The starting design is an antibody Fv set against the DUF3892 domain-containing protein of Blastochloris viridis.

Target sequence: MAEYQVTHIRLSNGTTHQHITQLAIGGQWYTRQQVVDFIRSGHSFYTQVYGGSKTYLKVVDATPPYVQTFANNTPTDNLLSLPKAA

Starting design: VH: EVQLLESGGGLEQPGGSLRLSCVVSGFSLSDYDVNWVRQAPGKGLEWVAIIFLINGAKYHADSVKGRFTISRDDSKNTLFLQMNNLRAEDTAVYYCTTRPVKHSSYRRVFWGQGTLVTVSS VL: DIVMTQSPLSLPVSPGEPASISCRSTQSLQNPFHNLLDWYLQKPGQSPQLLIYLASNRASGVPDRFSGSGSGTYFTLKISRVEAEDFGVYYCVQIKEPPYTFGQGTKLEIK

Predicted complex (target, then binder):
């Protein structure tokens, strides 16, 4: 298994974590459901501000499931603060 | 029906080459992390190589690095292992195996029946 | 490389008795959410089959008499009551990082 940095997000019709539809990893785009599946299989994903600590994505079990960053079991907005692509 | 079918094994001399194939049916290889694992006669399991689904990153065991190359052709639903500069210690049954990344599939891991590679002078 | 050490290497048991197999790693197998260790059974003349994934989850079709536990560097596979079909060689494998590494195997055999 490996750790992957998320660098960009795409959103649909909204501004919350539930509205993230795609995530960019290594110059490639993956759907939210793909990233959910990768996390559940044992891979991990993080955001990292330049010079900062890694903040890892966690699956939030909703319908449909989505992802959010957490630090010390507390949800954070690091994922929503990433550059947004069209 | 799910099937992983390895082929390309056989008898080879030291320094020779073989190419193993693993043809997959019943599911799409493009949804899996894919591995080669080997087992020398009477010995335990040894991991050989992986292709991760994410970015297609490849890793090889130190014992085979520079000699073996894992690859995949998703249009043919086939995994390969190119084996160059074979050594006697490469003698083993070679298995292809998959680890699912999809939630509904992660409770199932598929293994082929294996193909025997024998390297002797 | 992460070294995996299984104990015992041979485990004679009678059917109906419990069995316990341990696996120890030289590094923690935790990532932020999982313990990255799987357990396999290889029956004589067969390919390996997955029993337990991510330390504690039973694979599809695996009976509930099998259970996995542990975290970090120490892991245990337990069989509450050994059945005839349970004999073979058990392997743990770390999947935290390449190179993935197997334990030496534990042969579960009839006493």
């Amino acid at each position: 298994m490996a750790e992957y940095q998320v660098t960009h997000i795409r959103l649909s019709n909204g501004t919350t974590h539930q509205h993230i539809t795609q995530l960019a990893i290594g110059g490639q785009w993956y759907t939210r459901q793909q990233v959910v599946d990768f996390i559940r299989s044992g891979h991990s994903f993080y955001t990292q501000v330049y010079g900062g600590s890694k903040t890892y994505l966690k699956v939030v079990d909703a319908t449909p499931p989505y992802v959010q960053t957490f630090a010390n079991n507390t949800p954070t907005d690091n994922l929503l603060s990433l550059p947004k692509a069209a | 029906e799910v099937q992983l079918l390895e082929s390309g094994g056989g008898l080879e001399q030291p320094g020779g080459s073989l190419r193993l194939s693993c043809v997959v049916s019943g599911f799409s290889l493009s949804d899996y992390d894919v591995n080669w694992v080997r087992q020398a006669p009477g010995k335990g399991l040894e991991w050989v190589a992986i292709i991760f689904l994410i970015n297609g990153a490849k890793y090889h065991a130190d014992s085979v690095k520079g000699r073996f190359t894992i690859s995949r052709d998703d249009s043919k639903n086939t995994l390969f292992l190119q084996m160059n500069n074979l050594r006697a210690e490469d003698t083993a049954v070679y298995y292809c195996t998959t680890r699912p990344v999809k939630h509904s599939s992660y409770r199932r891991v598929f293994w082929g029946q294996g193909t025997l590679v024998t390297v002797s002078s | 490389d992460i070294v995996m050490t299984q104990s015992p290497l041979s485990l004679p048991v009678s059917p109906g008795e419990p069995a316990s197999i341990s696996c120890r790693s030289t590094q923690s197998l935790q990532n932020p959410f999982h313990n990255l260790l799987d357990w396999y059974l290889q029956k004589p003349g067969q390919s390996p089959q997955l029993l337990i994934y991510l330390a504690s989850n039973r694979a599809s079709g695996v009976p509930d008499r099998f259970s996995g536990s542990g975290s970090g560097t120490y892991f245990t596979l337990k069989i509450s009551r050994v059945e005839a079909e349970d004999f073979g060689v058990y392997y743990c494998v770390q999947i935290k990082e390449p190179p993935y590494t197997f334990g030496q195997g534990t042969k579960l055999e009839i006493k």

Binder residues carry the prefix H: (heavy chain) or L: (light chain), and target residues have none. Numbering is sequential along each chain and follows no antibody scheme. All structures and outcomes are computed rather than measured, each effect coming from a comparison of predicted interfaces.

In CDR-H2, H:I54 rests among the rings of Y4, Y30, F38, H43 and F45, while H:F52 lies against M1 and H43. H:D33 of CDR-H1 hydrogen-bonds to H43, and CDR-H3 reaches M1, F38 and S41. CDR-L1 runs past I39 and G42 to the stretch from Y56 to K58, and in CDR-L3, L:I95 and L:Y100 hydrogen-bond to the backbone of M1. Each mutant is built on and compared with the best design so far, called the reference.

## Mutant 1: H:100 and L:33

Swapping P to G at position H:100 and F to D at position L:33 gives, by the model's reckoning, a stronger binder than the starting design. L:F33 lies along Y56, L57 and K58, whereas the aspartate concentrates on K58 and forms a salt bridge with it. Nearby, L:N31 trades its hydrogen bond to G42 for bonds to E3 and S44. Charge pairing is a plausible cause, although the glycine, which like the proline only grazes S41, may contribute by loosening CDR-H3. Both swaps are kept.

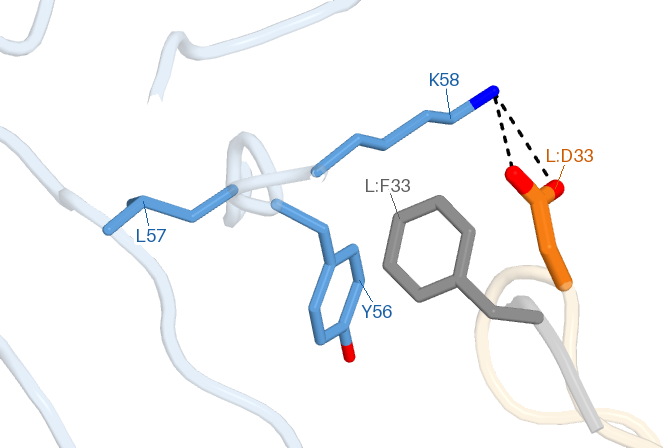
F to D at position L:33 beside Y56, L57 and K58, with the old side chain gray, the new one orange and target residues blue. Dashes in these pictures mark polar contacts in a single prediction; the text goes by what most predictions agree on, which may be fewer bonds.

## Mutant 2: H:54 and H:99

After I to R at position H:54 and R to S at position H:99, the predicted affinity is far lower. The mutant cannot be placed reliably, so only the old contacts offer clues. Arginine would bring a charge into the aromatic patch around H:I54, and serine is probably too short to reach M1 as H:R99 does. Neither is kept.

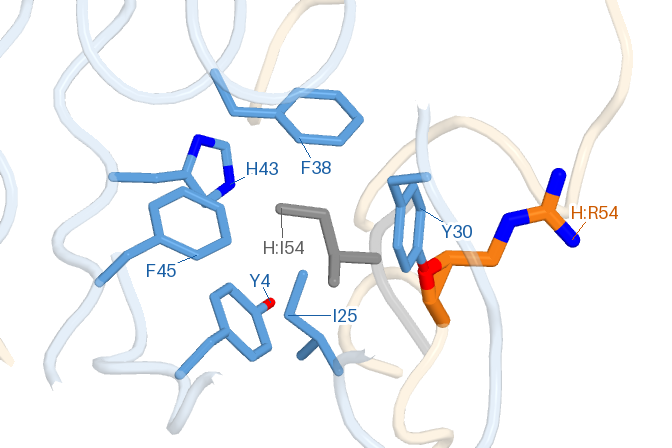
I to R at position H:54, among Y4, Y30, F38, H43 and F45.

## Mutant 3: H:52 and L:96

For F to M at position H:52 with K to S at position L:96, modelled binding moves sharply downward, and the reference stands. No dependable pose emerges. H:F52 presses against M1, A2 and H43, while L:K96 hardly meets the target, so loss of the ring is the likelier cause.

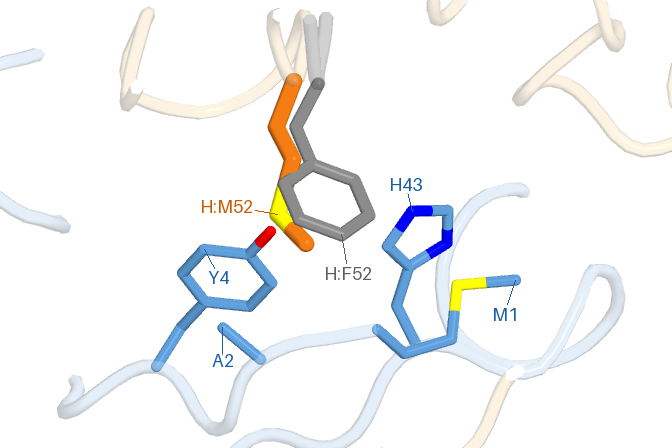
F to M at position H:52, near M1, A2 and H43.

## Mutant 4: L:32 and L:33

With P to I at position L:32 and D to E at position L:33 in place, the binder is predicted roughly to match the reference. Isoleucine keeps the contact with Y56 and adds K58. The longer glutamate still lies against K58 but exchanges the salt bridge for a hydrogen bond to the V59 backbone, and L:N31 returns from E3 and S44 to G42. Gains and losses appear to cancel, and the swaps are set aside.

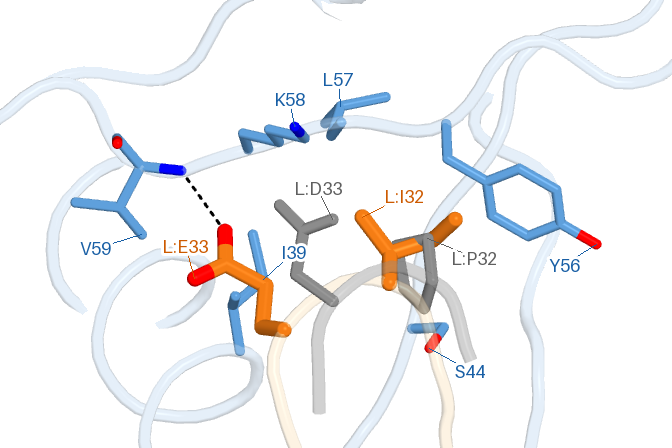
P to I at position L:32 and D to E at position L:33, with Y56, K58 and V59.

## Mutant 5: H:54 and L:100

Changing I to V at position H:54 and Y to F at position L:100 seems to hurt predicted binding. Valine stays in the aromatic patch, gaining Y30 and losing H43. Phenylalanine lacks the hydroxyl with which L:Y100 bonds to the M1 backbone, and it only brushes that residue. Either the missing bond or the smaller side chain at H:54 could be responsible, and neither swap is retained.

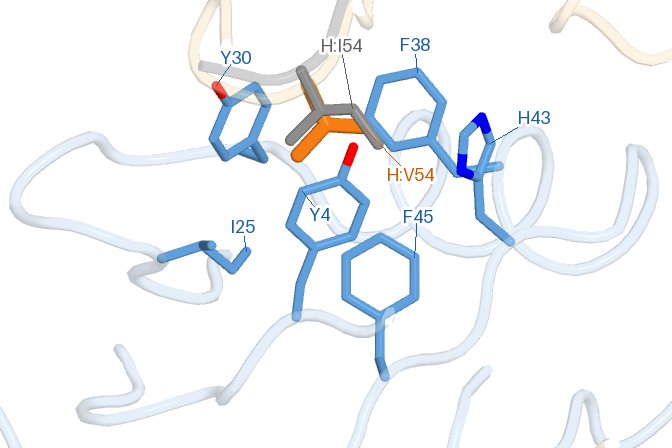
I to V at position H:54, among Y4, Y30, F38, H43 and F45.

## Mutant 6: H:52 and L:32

The mutant with F to I at position H:52 and P to F at position L:32 is, as modelled, a far weaker binder than the reference. It has no trustworthy placement and is discarded. Isoleucine cannot offer M1, A2 and H43 a flat ring, though a bulky phenylalanine replacing the proline beside Y56 could also disturb CDR-L1.

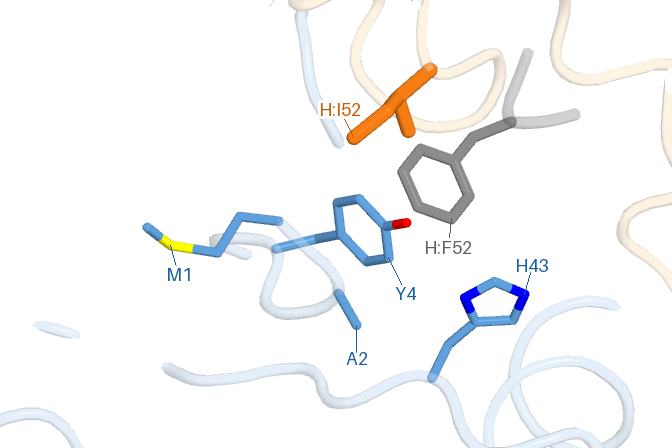
F to I at position H:52, near M1, A2 and H43.

## Mutant 7: H:54 and H:101

After I to M at position H:54 and V to R at position H:101, the computed affinity is lower, so the reference holds. Methionine gives up H43 but reaches I25 and Y30, with a backbone hydrogen bond to the latter. Arginine keeps the valine's contact with F38 and loses S41. Since neighbouring residues also gain contacts, the contacts do not readily explain the decline.

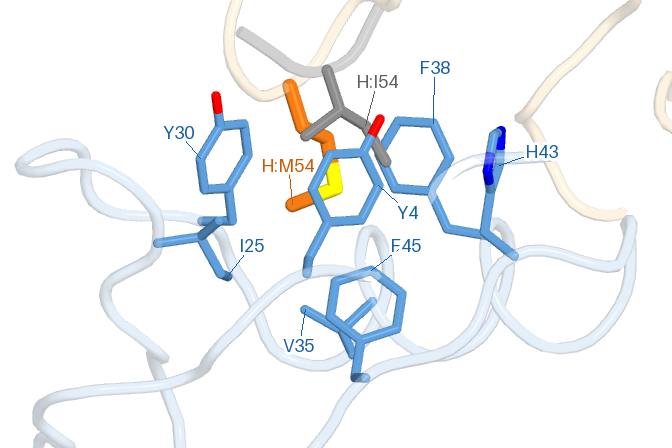
I to M at position H:54, among Y4, I25, Y30, F38 and F45.

## Mutant 8: H:53 and L:34

For L to V at position H:53 with H to N at position L:34, predicted binding moves upward. Valine settles against F38 on the target helix, which the leucine only skims in the reference. Asparagine preserves the histidine's hydrogen bond to the I39 backbone while releasing G42. A closer hydrophobic fit at F38 may account for the gain, but the swaps are not tested apart. Both enter the reference.

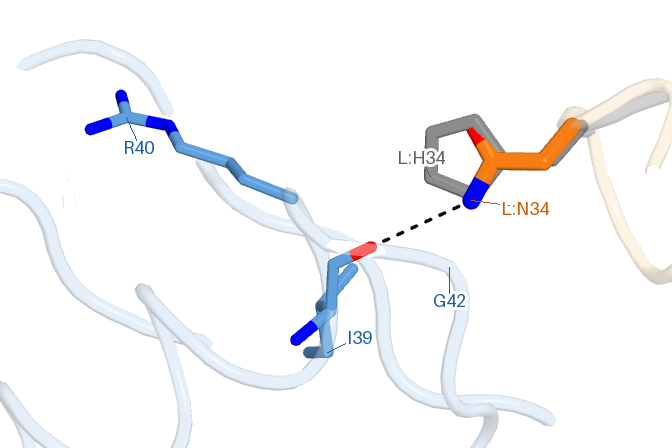
H to N at position L:34, beside I39, R40 and G42.

## Mutant 9: H:54 and L:97

With I to Y at position H:54 and E to A at position L:97, the binder is expected to fall far short of the reference. No reliable pose is found, and both swaps are dropped. L:E97 is marginal to M1, so suspicion falls on the tyrosine, which may be too large and rigid for the space between the target's rings.

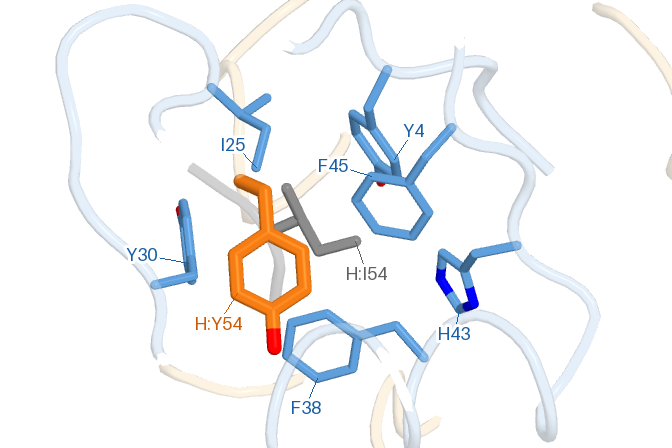
I to Y at position H:54, among Y4, Y30, F38, H43 and F45.

## Mutant 10: H:28

The swap of S to T at position H:28 seems to do essentially nothing to modelled binding. Neither side chain makes lasting contact with the target from this part of CDR-H1, so the added methyl group presumably has nothing to meet. Serine stays.

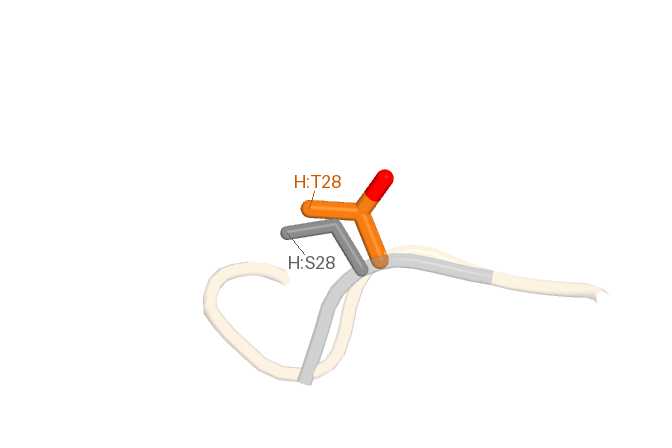
S to T at position H:28, with no target residue close enough to draw.

## Mutant 11: L:36 and L:54

Swapping L to Y at position L:36 and L to W at position L:54 yields a far weaker predicted binder, with no credible pose. L:L36 fits against M1 and G42, and L:L54 of CDR-L2 sits at the fringe of R40, S41 and G42. Large rings may crowd the target where its helix turns into a loop. Both leucines remain.

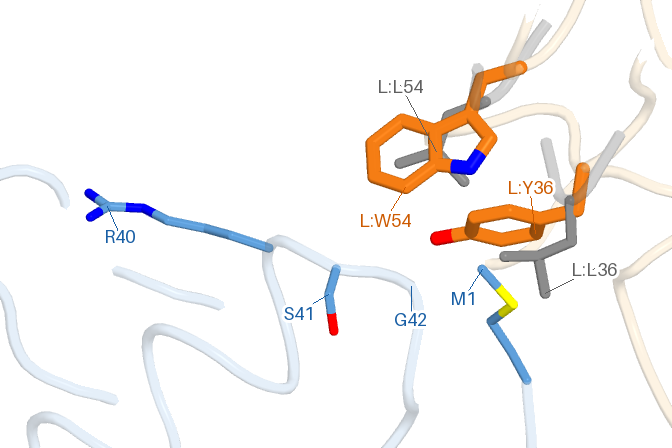
L to Y at position L:36 and L to W at position L:54, around M1, R40, S41 and G42.

## Mutant 12: H:55

After N to D at position H:55, the predicted affinity is higher, and the mutant becomes the reference. The asparagine hydrogen-bonds to Y30 and the I25 backbone, whereas the aspartate leans on Y4. H:I54 gains a backbone hydrogen bond to Y30 and L:L54 meets G42, but CDR-H2 loses some packing against Y30, F38 and F45. The gain belongs to this lone swap, although such mixed changes leave its cause unclear.

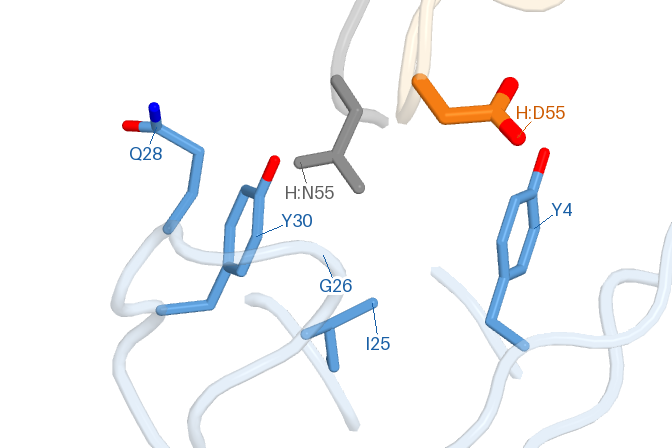
N to D at position H:55, near Y4, I25 and Y30.

## Mutant 13: H:106 and H:107

For Y to E at position H:106 with R to L at position H:107, the direction of computed binding is upward. H:Y106 covers D37, R40 and S41 on the helix, and the glutamate lets them go. Conversely, leucine rests on S41 where the arginine has no stable contact. H:V53 regains F38 and H:I54 regains Y30 and F45, while H:V101 and CDR-L1 shed some contacts. The benefit may therefore come from a reseating of the binder. Both swaps are carried forward.

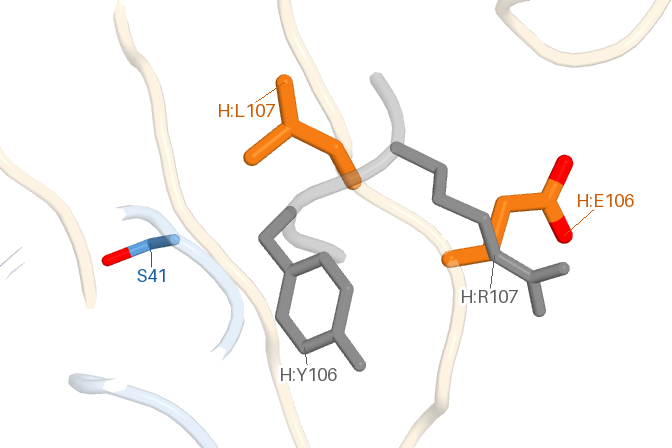
Y to E at position H:106 and R to L at position H:107 near S41, with the old binder laid onto the new pose.

## Mutant 14: H:54 and H:104

With I to L at position H:54 and S to T at position H:104, the binder is modelled as about level with the reference, which is retained. Leucine keeps most of the aromatic patch and the backbone bond to Y30, exchanging H43 for I25. Threonine loses the serine's backbone hydrogen bond to R40, but H:S105 moves against that residue, perhaps compensating.

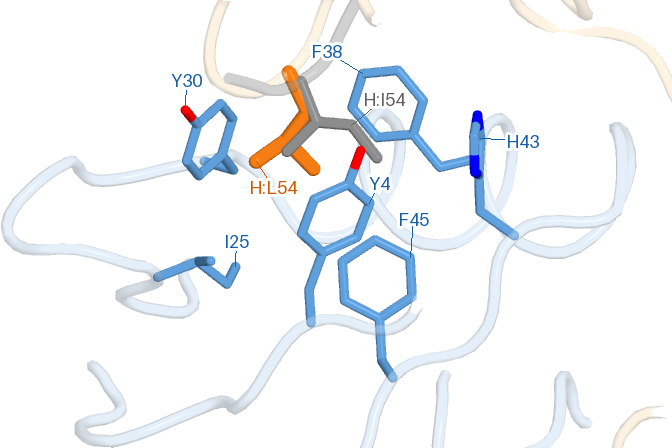
I to L at position H:54, among Y4, I25, Y30, F38 and F45.

## Mutant 15: H:52 and H:105

Changing F to Y at position H:52 and S to R at position H:105 seems to leave predicted binding much as it is. Tyrosine preserves the ring's contacts with M1, A2 and H43 and adds a hydrogen bond to the M1 backbone. Where serine only grazes R40, arginine forms a salt bridge with D61 but brings its positive charge close to R40, which may offset any gain. Neither swap is adopted.

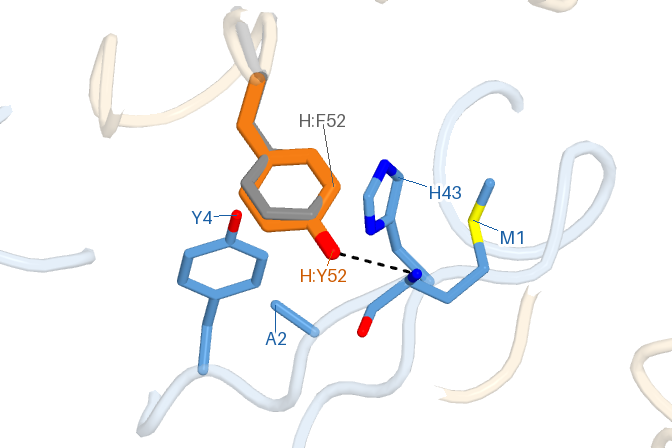
F to Y at position H:52, near M1, A2 and H43.

## Mutant 16: H:33 and H:105

Swapping D to L at position H:33 and S to G at position H:105 gives, by the model's reckoning, a far weaker binder, and the reference stands. Leucine touches M1 but cannot replace the aspartate's hydrogen bond to H43. H:I54 also loses H43, and the backbone bonds from H:H103 to D37 and H:S104 to R40 disappear. Losing the polar partner of H43 is a likely cause, though glycine, itself as peripheral as the serine, may unsettle CDR-H3.

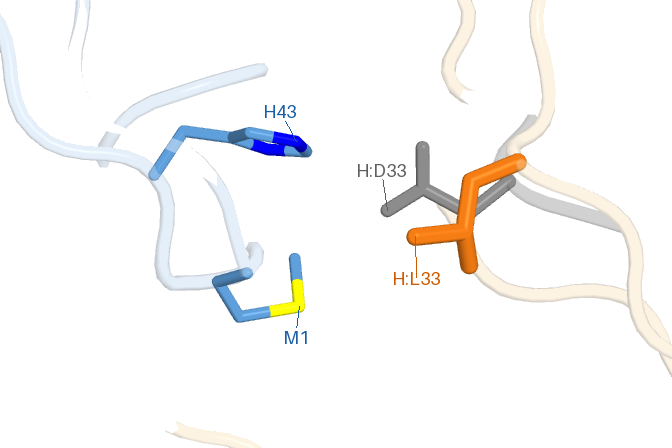
D to L at position H:33, beside M1 and H43.

## The resulting design and the target's preferences

The best design is mutant 13, which has a confidently modelled interface and is predicted to bind far better than the start. It differs from the start in carrying H:V53, H:D55, H:G100, H:E106, H:L107, L:D33 and L:N34.

Final design: VH: EVQLLESGGGLEQPGGSLRLSCVVSGFSLSDYDVNWVRQAPGKGLEWVAIIFVIDGAKYHADSVKGRFTISRDDSKNTLFLQMNNLRAEDTAVYYCTTRGVKHSSELRVFWGQGTLVTVSS VL: DIVMTQSPLSLPVSPGEPASISCRSTQSLQNPDNNLLDWYLQKPGQSPQLLIYLASNRASGVPDRFSGSGSGTYFTLKISRVEAEDFGVYYCVQIKEPPYTFGQGTKLEIK

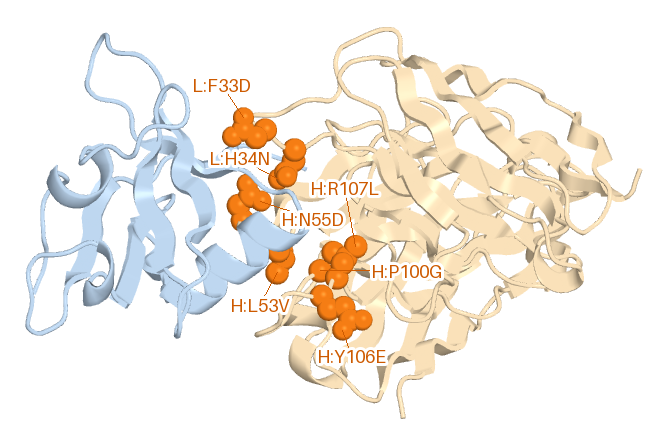
The final complex, with the target pale blue, the binder pale orange and side chains that differ from the start as orange spheres.

Because most swaps come in pairs, preferences at single positions are largely inferred. The predictions favor a branched aliphatic residue the size of isoleucine or leucine at H:54, within the patch formed by Y4, Y30, F38 and F45, flanked by valine at H:53 and aspartate at H:55. Around M1 and H43 they favor an aromatic ring at H:52, a hydrogen-bonding aspartate at H:33 and the tyrosine hydroxyl at L:100. Along the helix, the preferred CDR-H3 pairs H:E106 with H:L107 and keeps its backbone bonds to D37 and R40, while in CDR-L1 an acidic residue at L:33 suits K58.

Predicted binding falls in mutants that put arginine, tyrosine, valine or methionine at H:54, remove the ring at H:52, strip the polar group from H:33 or L:100, or place large rings at both L:36 and L:54 beside G42. Overall, the predictions favor hydrophobic side chains closely matched to the available space, with polar partners for H43, K58 and the backbone of M1.